A helical minibinder against a CENP-V/GFA domain protein

The starting design is a 92-residue minibinder that lays two helices and their connecting loop against a CENP-V/GFA domain-containing protein from Sphingomonadales. All structures here are computed, so every effect on binding is a prediction, not a measurement.

Target: MSEAEAAGERRSGGCLCGSVRYETSWPPLLTGVCHCRHCQKQAGTAFSVLVAVPFAALERSGDLTVYEDGSESGNPVMRKFCGKCGSPVFSETPDGMAQGMIFIKAGTLDNPDELEPTVHFWTQSKQNWVTIPQGAVLLEKQ

Starting design: NAEQREKRQLRYEIKKTVIIAMAVYMFAPGPYFSKADKAEIQDRAMAILTRARNRKLSVSDLKRLLRRARRFKARVEEIAREADEAYRAAQQ

Folding the sequences together gives this model.
């Protein structure tokens, strides 16, 4: 057994009102910033900060409302949020779910201060005022 | 001090190497990965990232871990190429 498997680190979070809660393995497999317009609109922000975790490691409770973003494509992003307070909590992308990973909206973590985003997605849609640190990994998905 | 700066840089390079591998994995055609390959990739990524957080590691330990991360990245790229080949073959 590797030392990493024995560590058993967990982190928790939830929506603004507390109705939706989750616990997941830590560290995340990926911490990134998504600049796509759908993230901007869904969260009402210039970008969203995401962590990817193994879906099998995620424990969640509370009722989630689902918006099927892009259902016409047959491969929708399932945007899951608290129907009571509106907090976006999870995004289930086709590519991620096929690989057994789910995105958590990192602002819902109980302790987001340890986040170190190193990858940026969809930078072609970045708002002009936003600066991406030098050396960050830039990924384009079109 | 210089040693602490070197450790921070090594941890950053380890994390960056794993994140690039995970991005390759995430954007490759998922139905063409075996269940075993998916488990291998996720388990190894988690193990490397978790070990990198151990503050007691020496510079030598971190250099070995970086080599492990680079081998992991190469393995992920190999698996992703195989999946991409299977995907392209299925389109013909």
């Amino acid at each position: 057994m590797s030392e990493a498997e024995a560590a058993g680190e967990r982190r928790s979070g939830g929506c603004l009102c507390g109705s939706v809660r989750y616990e997941t393995s830590w560290p995340p497999l990926l911490t990134g910033v998504c600049h796509c317009r759908h993230c901007q609109k869904q969260a009402g922000t210039a970008f969203s900060v995401l962590v990817a975790v193994p879906f099998a490691a995620l424990e969640r409770s509370g009722d989630l409302t689902v918006y099927e973003d892009g259902s016409e494509s047959g491969n929708p992003v399932m945007r899951k949020f608290c129907g009571k307070c509106g907090s976006p909590v999870f995004s289930e992308t086709p590519d991620g779910m096929a690989q057994g990973m789910i995105f958590i909206k990192a602002g819902t973590l109980d302790n987001p201060d340890e986040l170190e985003p190193t990858v940026h997605f969809w930078t072609q849609s970045k708002q002009n005022w936003v600066t991406i640190p030098q050396g960050a990994v830039l990924l384009e998905k079109q | 001090n210089a040693e602490q700066r070197e450790k921070r840089q090594l941890r950053y390079e380890i994390k960056k190497t794993v994140i690039i591998a995970m991005a390759v994995y995430m954007f490759a055609p998922g139905p063409y990965f075996s269940k075993a390959d998916k488990a291998e990739i996720q388990d190894r990524a988690m193990a490397i990232l978790t070990r990198a957080r151990n503050r007691k590691l020496s510079v030598s330990d971190l250099k070995r871990l970086l080599r492990r991360a680079r081998r992991f990245k190469a393995r992920v790229e190999e698996i992703a190429r195989e999946a991409d080949e299977a995907y392209r073959a299925a389109q013909q």

On the binder's first helix, I19, I20, M22, M26 and F27 cover a hydrophobic target surface that includes L29, L30, M101, F103, V119, F121 and V137. Binder Y25, K38 and Q42 hydrogen-bond to the target around A98 and Q99. Binder K15 forms a salt bridge with target E116, and binder R53 with target E9 and E114. Each design below mutates the best binder so far, called the reference, and is compared with it.

The first design changes R to A at positions 51 and 53, on the second helix. R51 has no steady partner on the target, while R53 makes its salt bridges and rests on target P27. The prediction is a large regression, with no reliable bound arrangement. Losing R53's charge pairing is a plausible cause, but the two mutations cannot be separated.

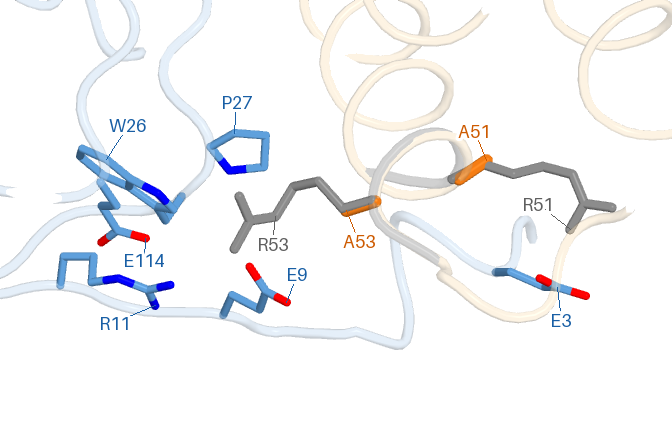
R to A at positions 51 and 53, with old side chains gray, new ones orange, and target residues, including E9, P27 and E114, blue. In every panel, a dashed line is a polar contact in that particular model; the text goes by what most predictions agree on, which may be fewer bonds.

The next design changes R to D at position 51 alone, reversing a charge outside the steady contacts. Modelling places it far below the reference and cannot settle it on the target. The contacts do not explain this, though altered long-range electrostatics or helix stability might.

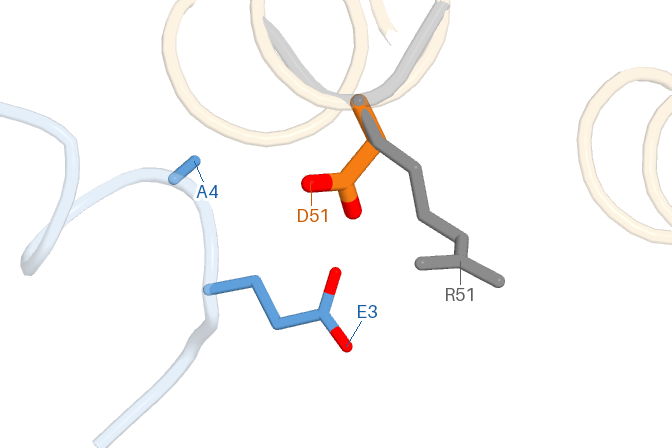
R to D at position 51, with target E3 and A4.

I to W at position 20 comes with A to M at position 47. I20 lies against target V137, and A47 makes no lasting contact. Predicted engagement fades sharply, leaving no well-defined complex. Tryptophan may be too bulky for the space beside target V137, although the methionine could also contribute.

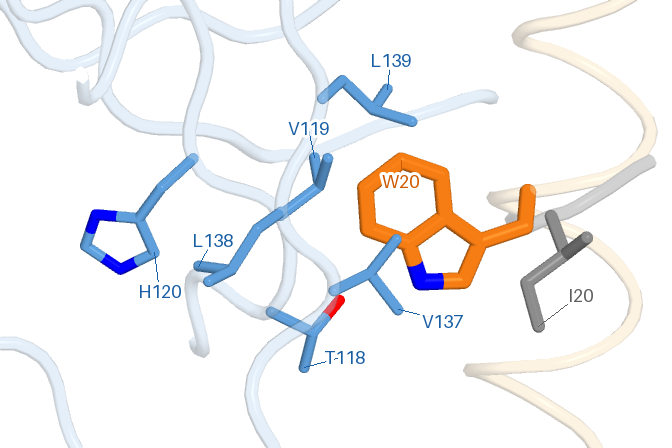
I to W at position 20, with target V119, V137 and L139.

Y to Q at position 25 is paired with R to N at position 53. Y25 hydrogen-bonds with target Q99 and leans on Q99 and M101, while R53 pairs with the target's glutamates. This is a large computed step backward, and the binder's placement becomes uncertain. The new amides can hydrogen-bond, but probably cannot replace the ring's packing or arginine's reach and charge.

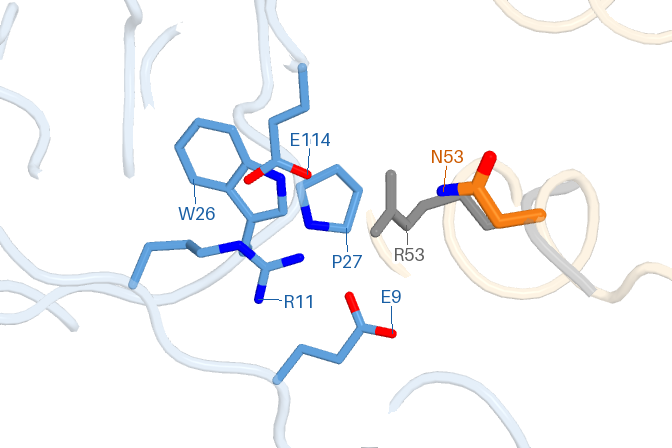
R to N at position 53, with target E9, R11, P27 and E114.

A to V at position 23 accompanies F to M at position 33. A23, on the first helix, only grazes target L139, and F33, in the loop, rests on target Q99. The prediction puts this design far above the reference. V23 now packs against target L139, M33 only brushes target Q99, and binder Q42 gains contact with target L29. Valine plausibly fills a hydrophobic gap, though neither mutation is tested alone. Both carry forward in the new reference.

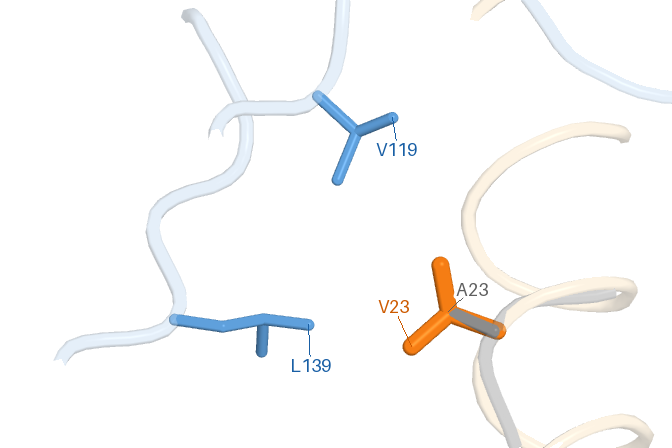
A to V at position 23, with target V119 and L139.

Next come Y to L at position 25 and G to K at position 30. Y25 holds target Q99 and M101, while G30 skims Q99 from the loop. Modelled engagement drops steeply, and no dependable pose emerges. Leucine lacks tyrosine's hydrogen-bonding hydroxyl, and the loop may need glycine's flexibility, so either could be responsible.

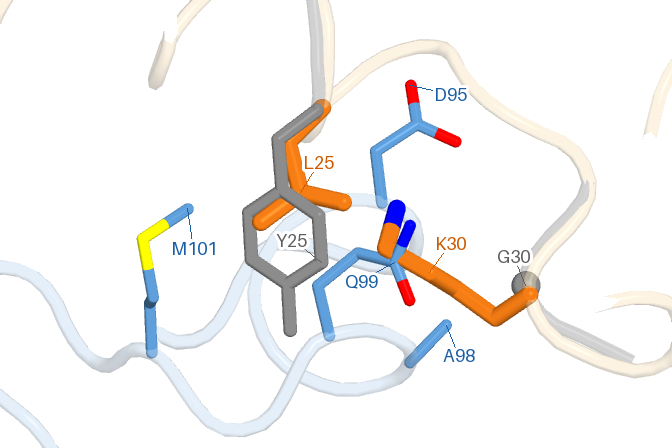
Y to L at position 25 and G to K at position 30, with target D95, A98, Q99 and M101.

K to I at position 16 is combined with Y to N at position 25. K16 lies along target V137 and hydrogen-bonds to the backbone of target G135, while Y25 bonds with target Q99. The result is a large predicted regression, without a clear binding mode. Isoleucine cannot make lysine's side-chain hydrogen bond, and asparagine is probably too short to stand in for tyrosine.

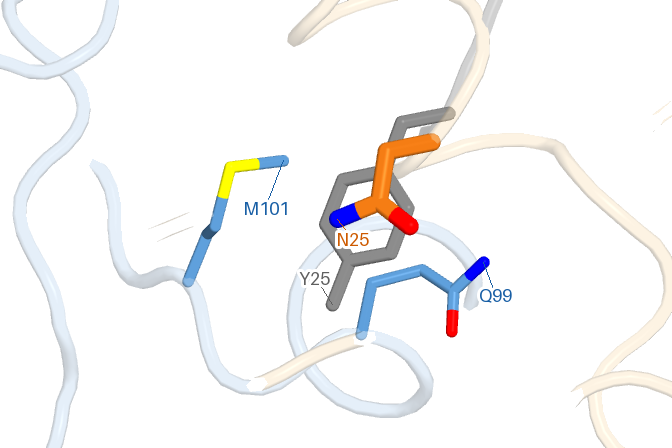
Y to N at position 25, with target Q99 and M101.

Another design makes I to L at position 19 and R to P at position 53. In the reference, I19 touches target L30, T118 and V119, and R53 meets target E9 and P27. It is computed to fall far below the reference, with its position unresolved. Proline removes a charge and tends to disrupt helices, making it the likelier cause, though leucine's different shape may matter too.

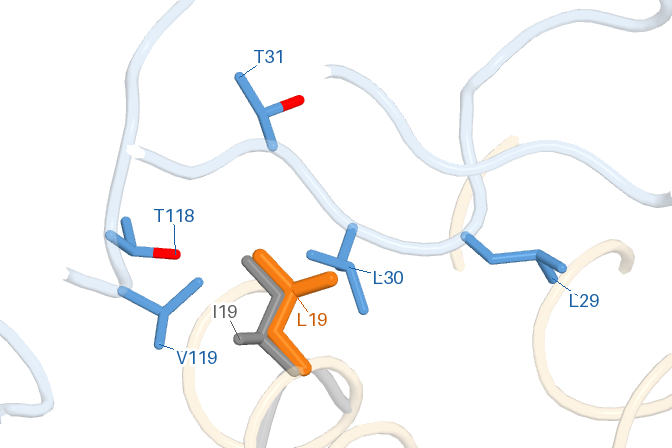
I to L at position 19, with target L30, T118 and V119.

Y to K at position 12 goes with M to S at position 22. Y12 rests on target T118, and M22 on target L29. Engagement is expected to weaken greatly, and no convincing complex forms in the model. Trading an aromatic ring and a long nonpolar chain for charged and small polar residues probably strips packing from the first helix.

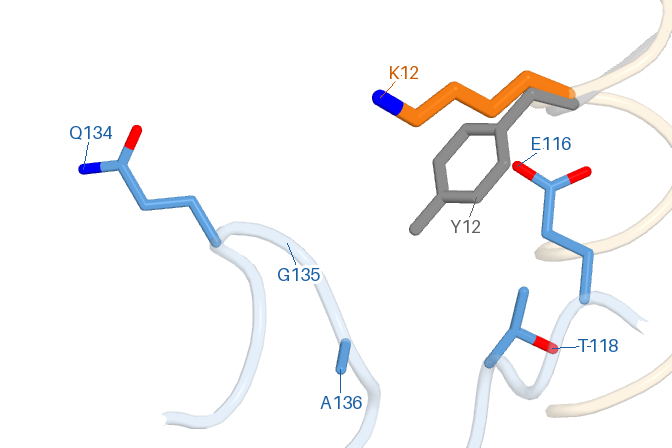
Y to K at position 12, with target E116, T118 and G135.

Y to N at position 25 returns, now with T to F at position 50. Y25 sits on target Q99 and M101, while T50 only just reaches target W26 and P27. The prediction is a severe setback with no settled pose. Phenylalanine may crowd the target, but every design replacing Y25 fares similarly, which implicates the tyrosine without isolating it.

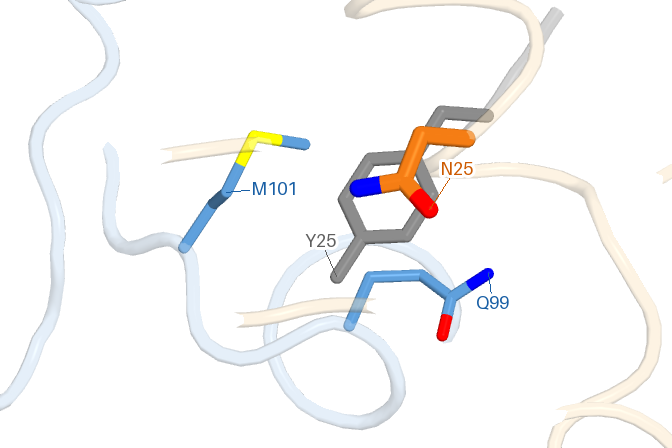
Y to N at position 25, with target Q99 and M101.

M to L at position 26 is paired with M to F at position 46. M26 contacts target M101, F103 and F121, and M46 contacts target P27 and L29. Modelling ranks the pair far above the reference. L26 keeps those partners and adds target D95, while F46 lies against target W26 and P27. Less flexible hydrophobic side chains may fit these patches at a smaller cost in lost motion, though their separate contributions are unknown. This becomes the reference.

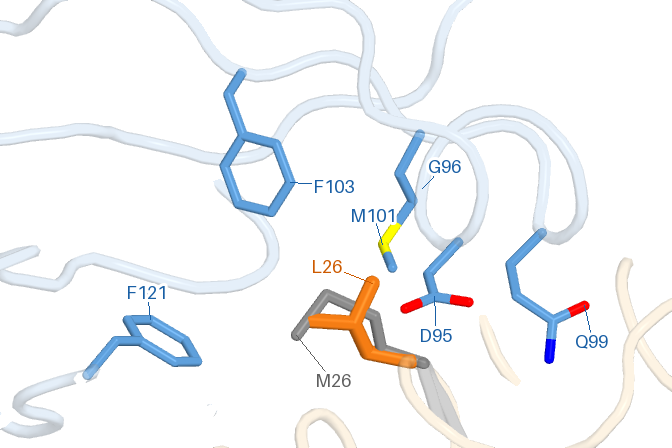
M to L at position 26, with target D95, M101, F103 and F121.

A to R at position 47 alters a second-helix residue with no steady target contact. Predicted engagement stays about the same. Arginine finds no lasting partner either, which probably explains why it is tolerated. The reference keeps A47.

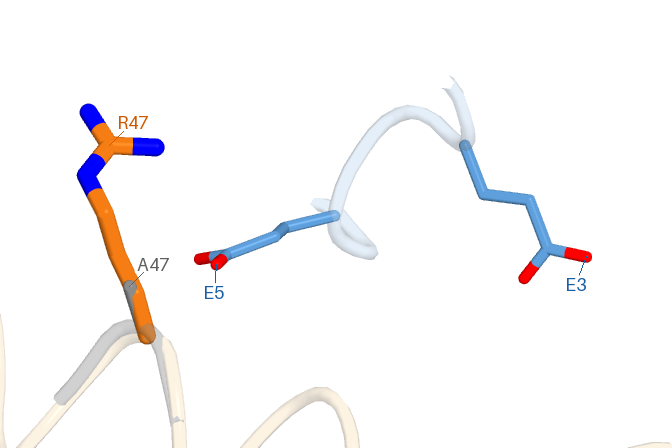
A to R at position 47, with target E3 and E5.

I to H at position 19 replaces a side chain that now rests on target V119. This is a predicted improvement on the reference. H19 packs against target L30 and T31 and hydrogen-bonds to target T118. Binder K15 and K16 also gain contact with target T118, and binder Y12 with target E116. In exchange, Y12 loses its hydrogen bond to target G135, V23 its packing with target L139, and L26 its packing with target F121. Histidine likely suits this partly polar spot because its ring can both pack and hydrogen-bond. H19 joins the reference.

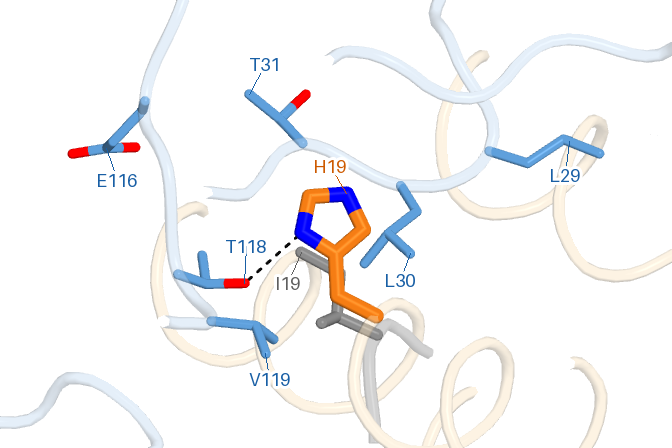
I to H at position 19, with target L30, T31, T118 and V119.

M to N at position 33 comes with A to K at position 45. The old residues lightly touch target Q99 and L29, respectively. The computed ranking is far below the reference, with no trustworthy placement. Such faint contacts explain little, although a long, charged lysine may sit poorly beside the target's leucine.

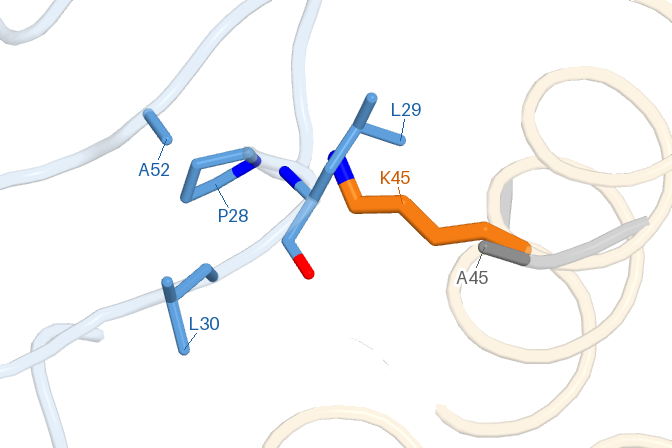
A to K at position 45, with target P28, L29 and L30.

Q to H at position 42 accompanies F to L at position 46. Q42 touches target L29 and hydrogen-bonds to the backbone of target Q99, while F46 covers target W26, P27 and L29. Engagement is predicted to hold roughly steady. H42 keeps glutamine's interactions and adds target P54 and G100, whereas L46 retains only target P27. A gain may be offsetting a loss, and neither mutation is kept.

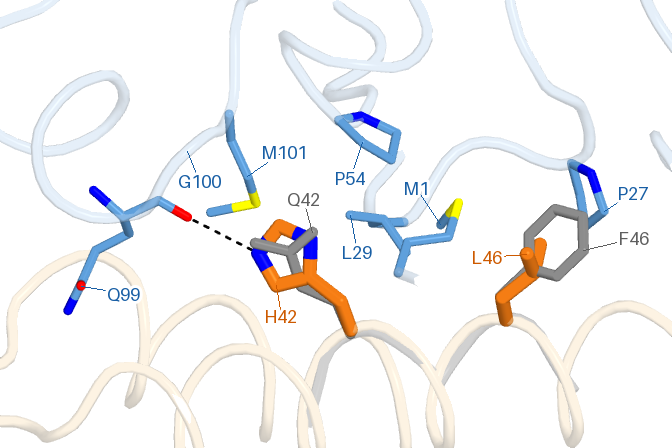
Q to H at position 42 and F to L at position 46, with target P27, L29, P54 and Q99.

K to L at position 16 is combined with L to V at position 26. K16 contacts target T118, V137 and the G135 backbone, and L26 contacts target D95, M101 and F103. The prediction shows little change, so the reference stands. L16 keeps the packing without the hydrogen bond, and V26 reaches only target M101. New contacts from binder Y12, K38 and Q42 to target G135, Q99 and M101, respectively, may compensate.

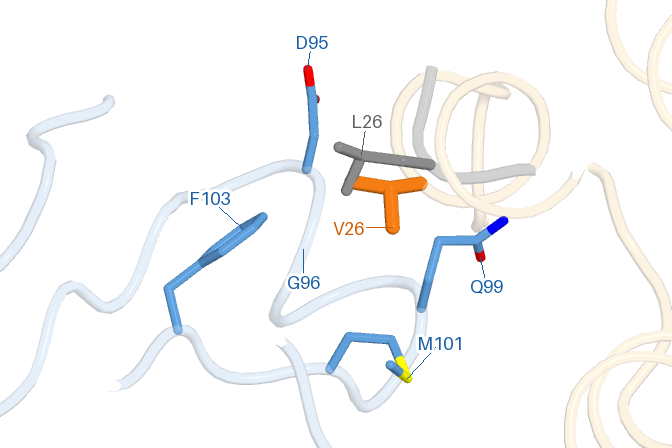
L to V at position 26, with target D95, M101 and F103.

A to E at position 28 changes a loop residue whose backbone hydrogen-bonds to target Q99. Modelling places it about level with the reference, and it is not kept. E28 only brushes target D95 and Q99, while binder Y25 loses contact with target M101 and binder L26 with target D95. A new hydrogen bond from binder K38 to target Q99, and packing of binder Q42 against target M101, may balance this.

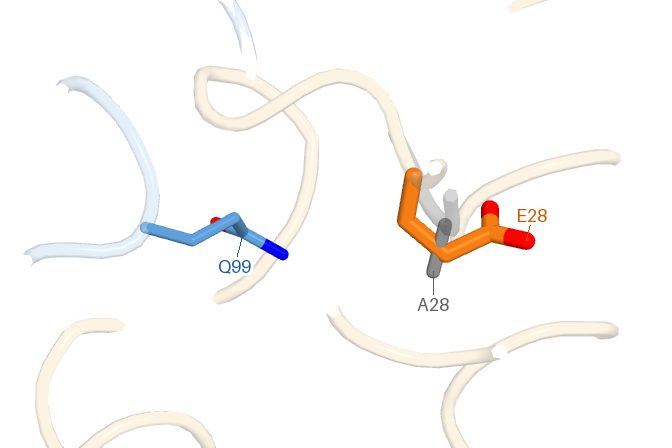
A to E at position 28, with target Q99.

The best design overall carries I to H at position 19, A to V at position 23, M to L at position 26, F to M at position 33 and M to F at position 46. Its interface is confidently modelled, and it is predicted to be far better than the start.

Final design: NAEQREKRQLRYEIKKTVHIAMVVYLFAPGPYMSKADKAEIQDRAFAILTRARNRKLSVSDLKRLLRRARRFKARVEEIAREADEAYRAAQQ

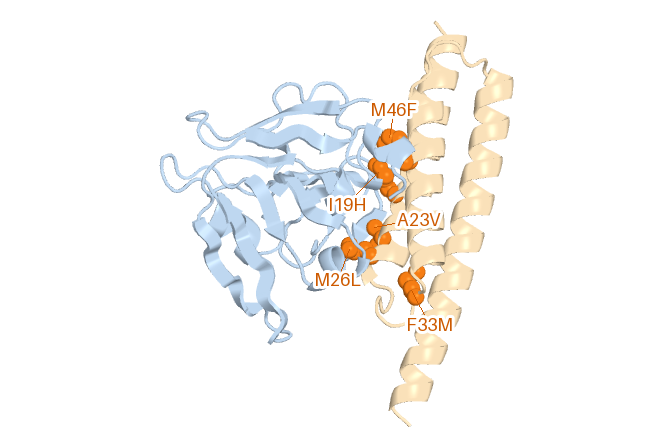
The final complex, with the target pale blue, the binder pale orange, and side chains that differ from the start as orange spheres.

The predictions favor a binder with a closely fitted hydrophobic face. On the first helix, I20 meets target V137, M22 meets target L29, V23 covers target L30, V119 and F121, and L26 and F27 span target M101, F103 and F121. On the second, F46 and L49 cover the target's W26, P27 and L29 patch. Smaller nonpolar residues at positions 26 and 46 are tolerated in the pairings tried.

Around that face, the models favor side chains that combine packing with polar bonds: histidine at position 19 for target T118, tyrosine at 25 and glutamine or histidine at 42 for target Q99, and positive charges at 15 and 53 for the target's glutamates. They argue against aspartate at 51. With less certainty, because the mutations come in pairs, they also disfavor replacing binder Y25 or R53, adding bulk at 20, putting a small polar residue at 22, and placing lysine at 12, 30 or 45.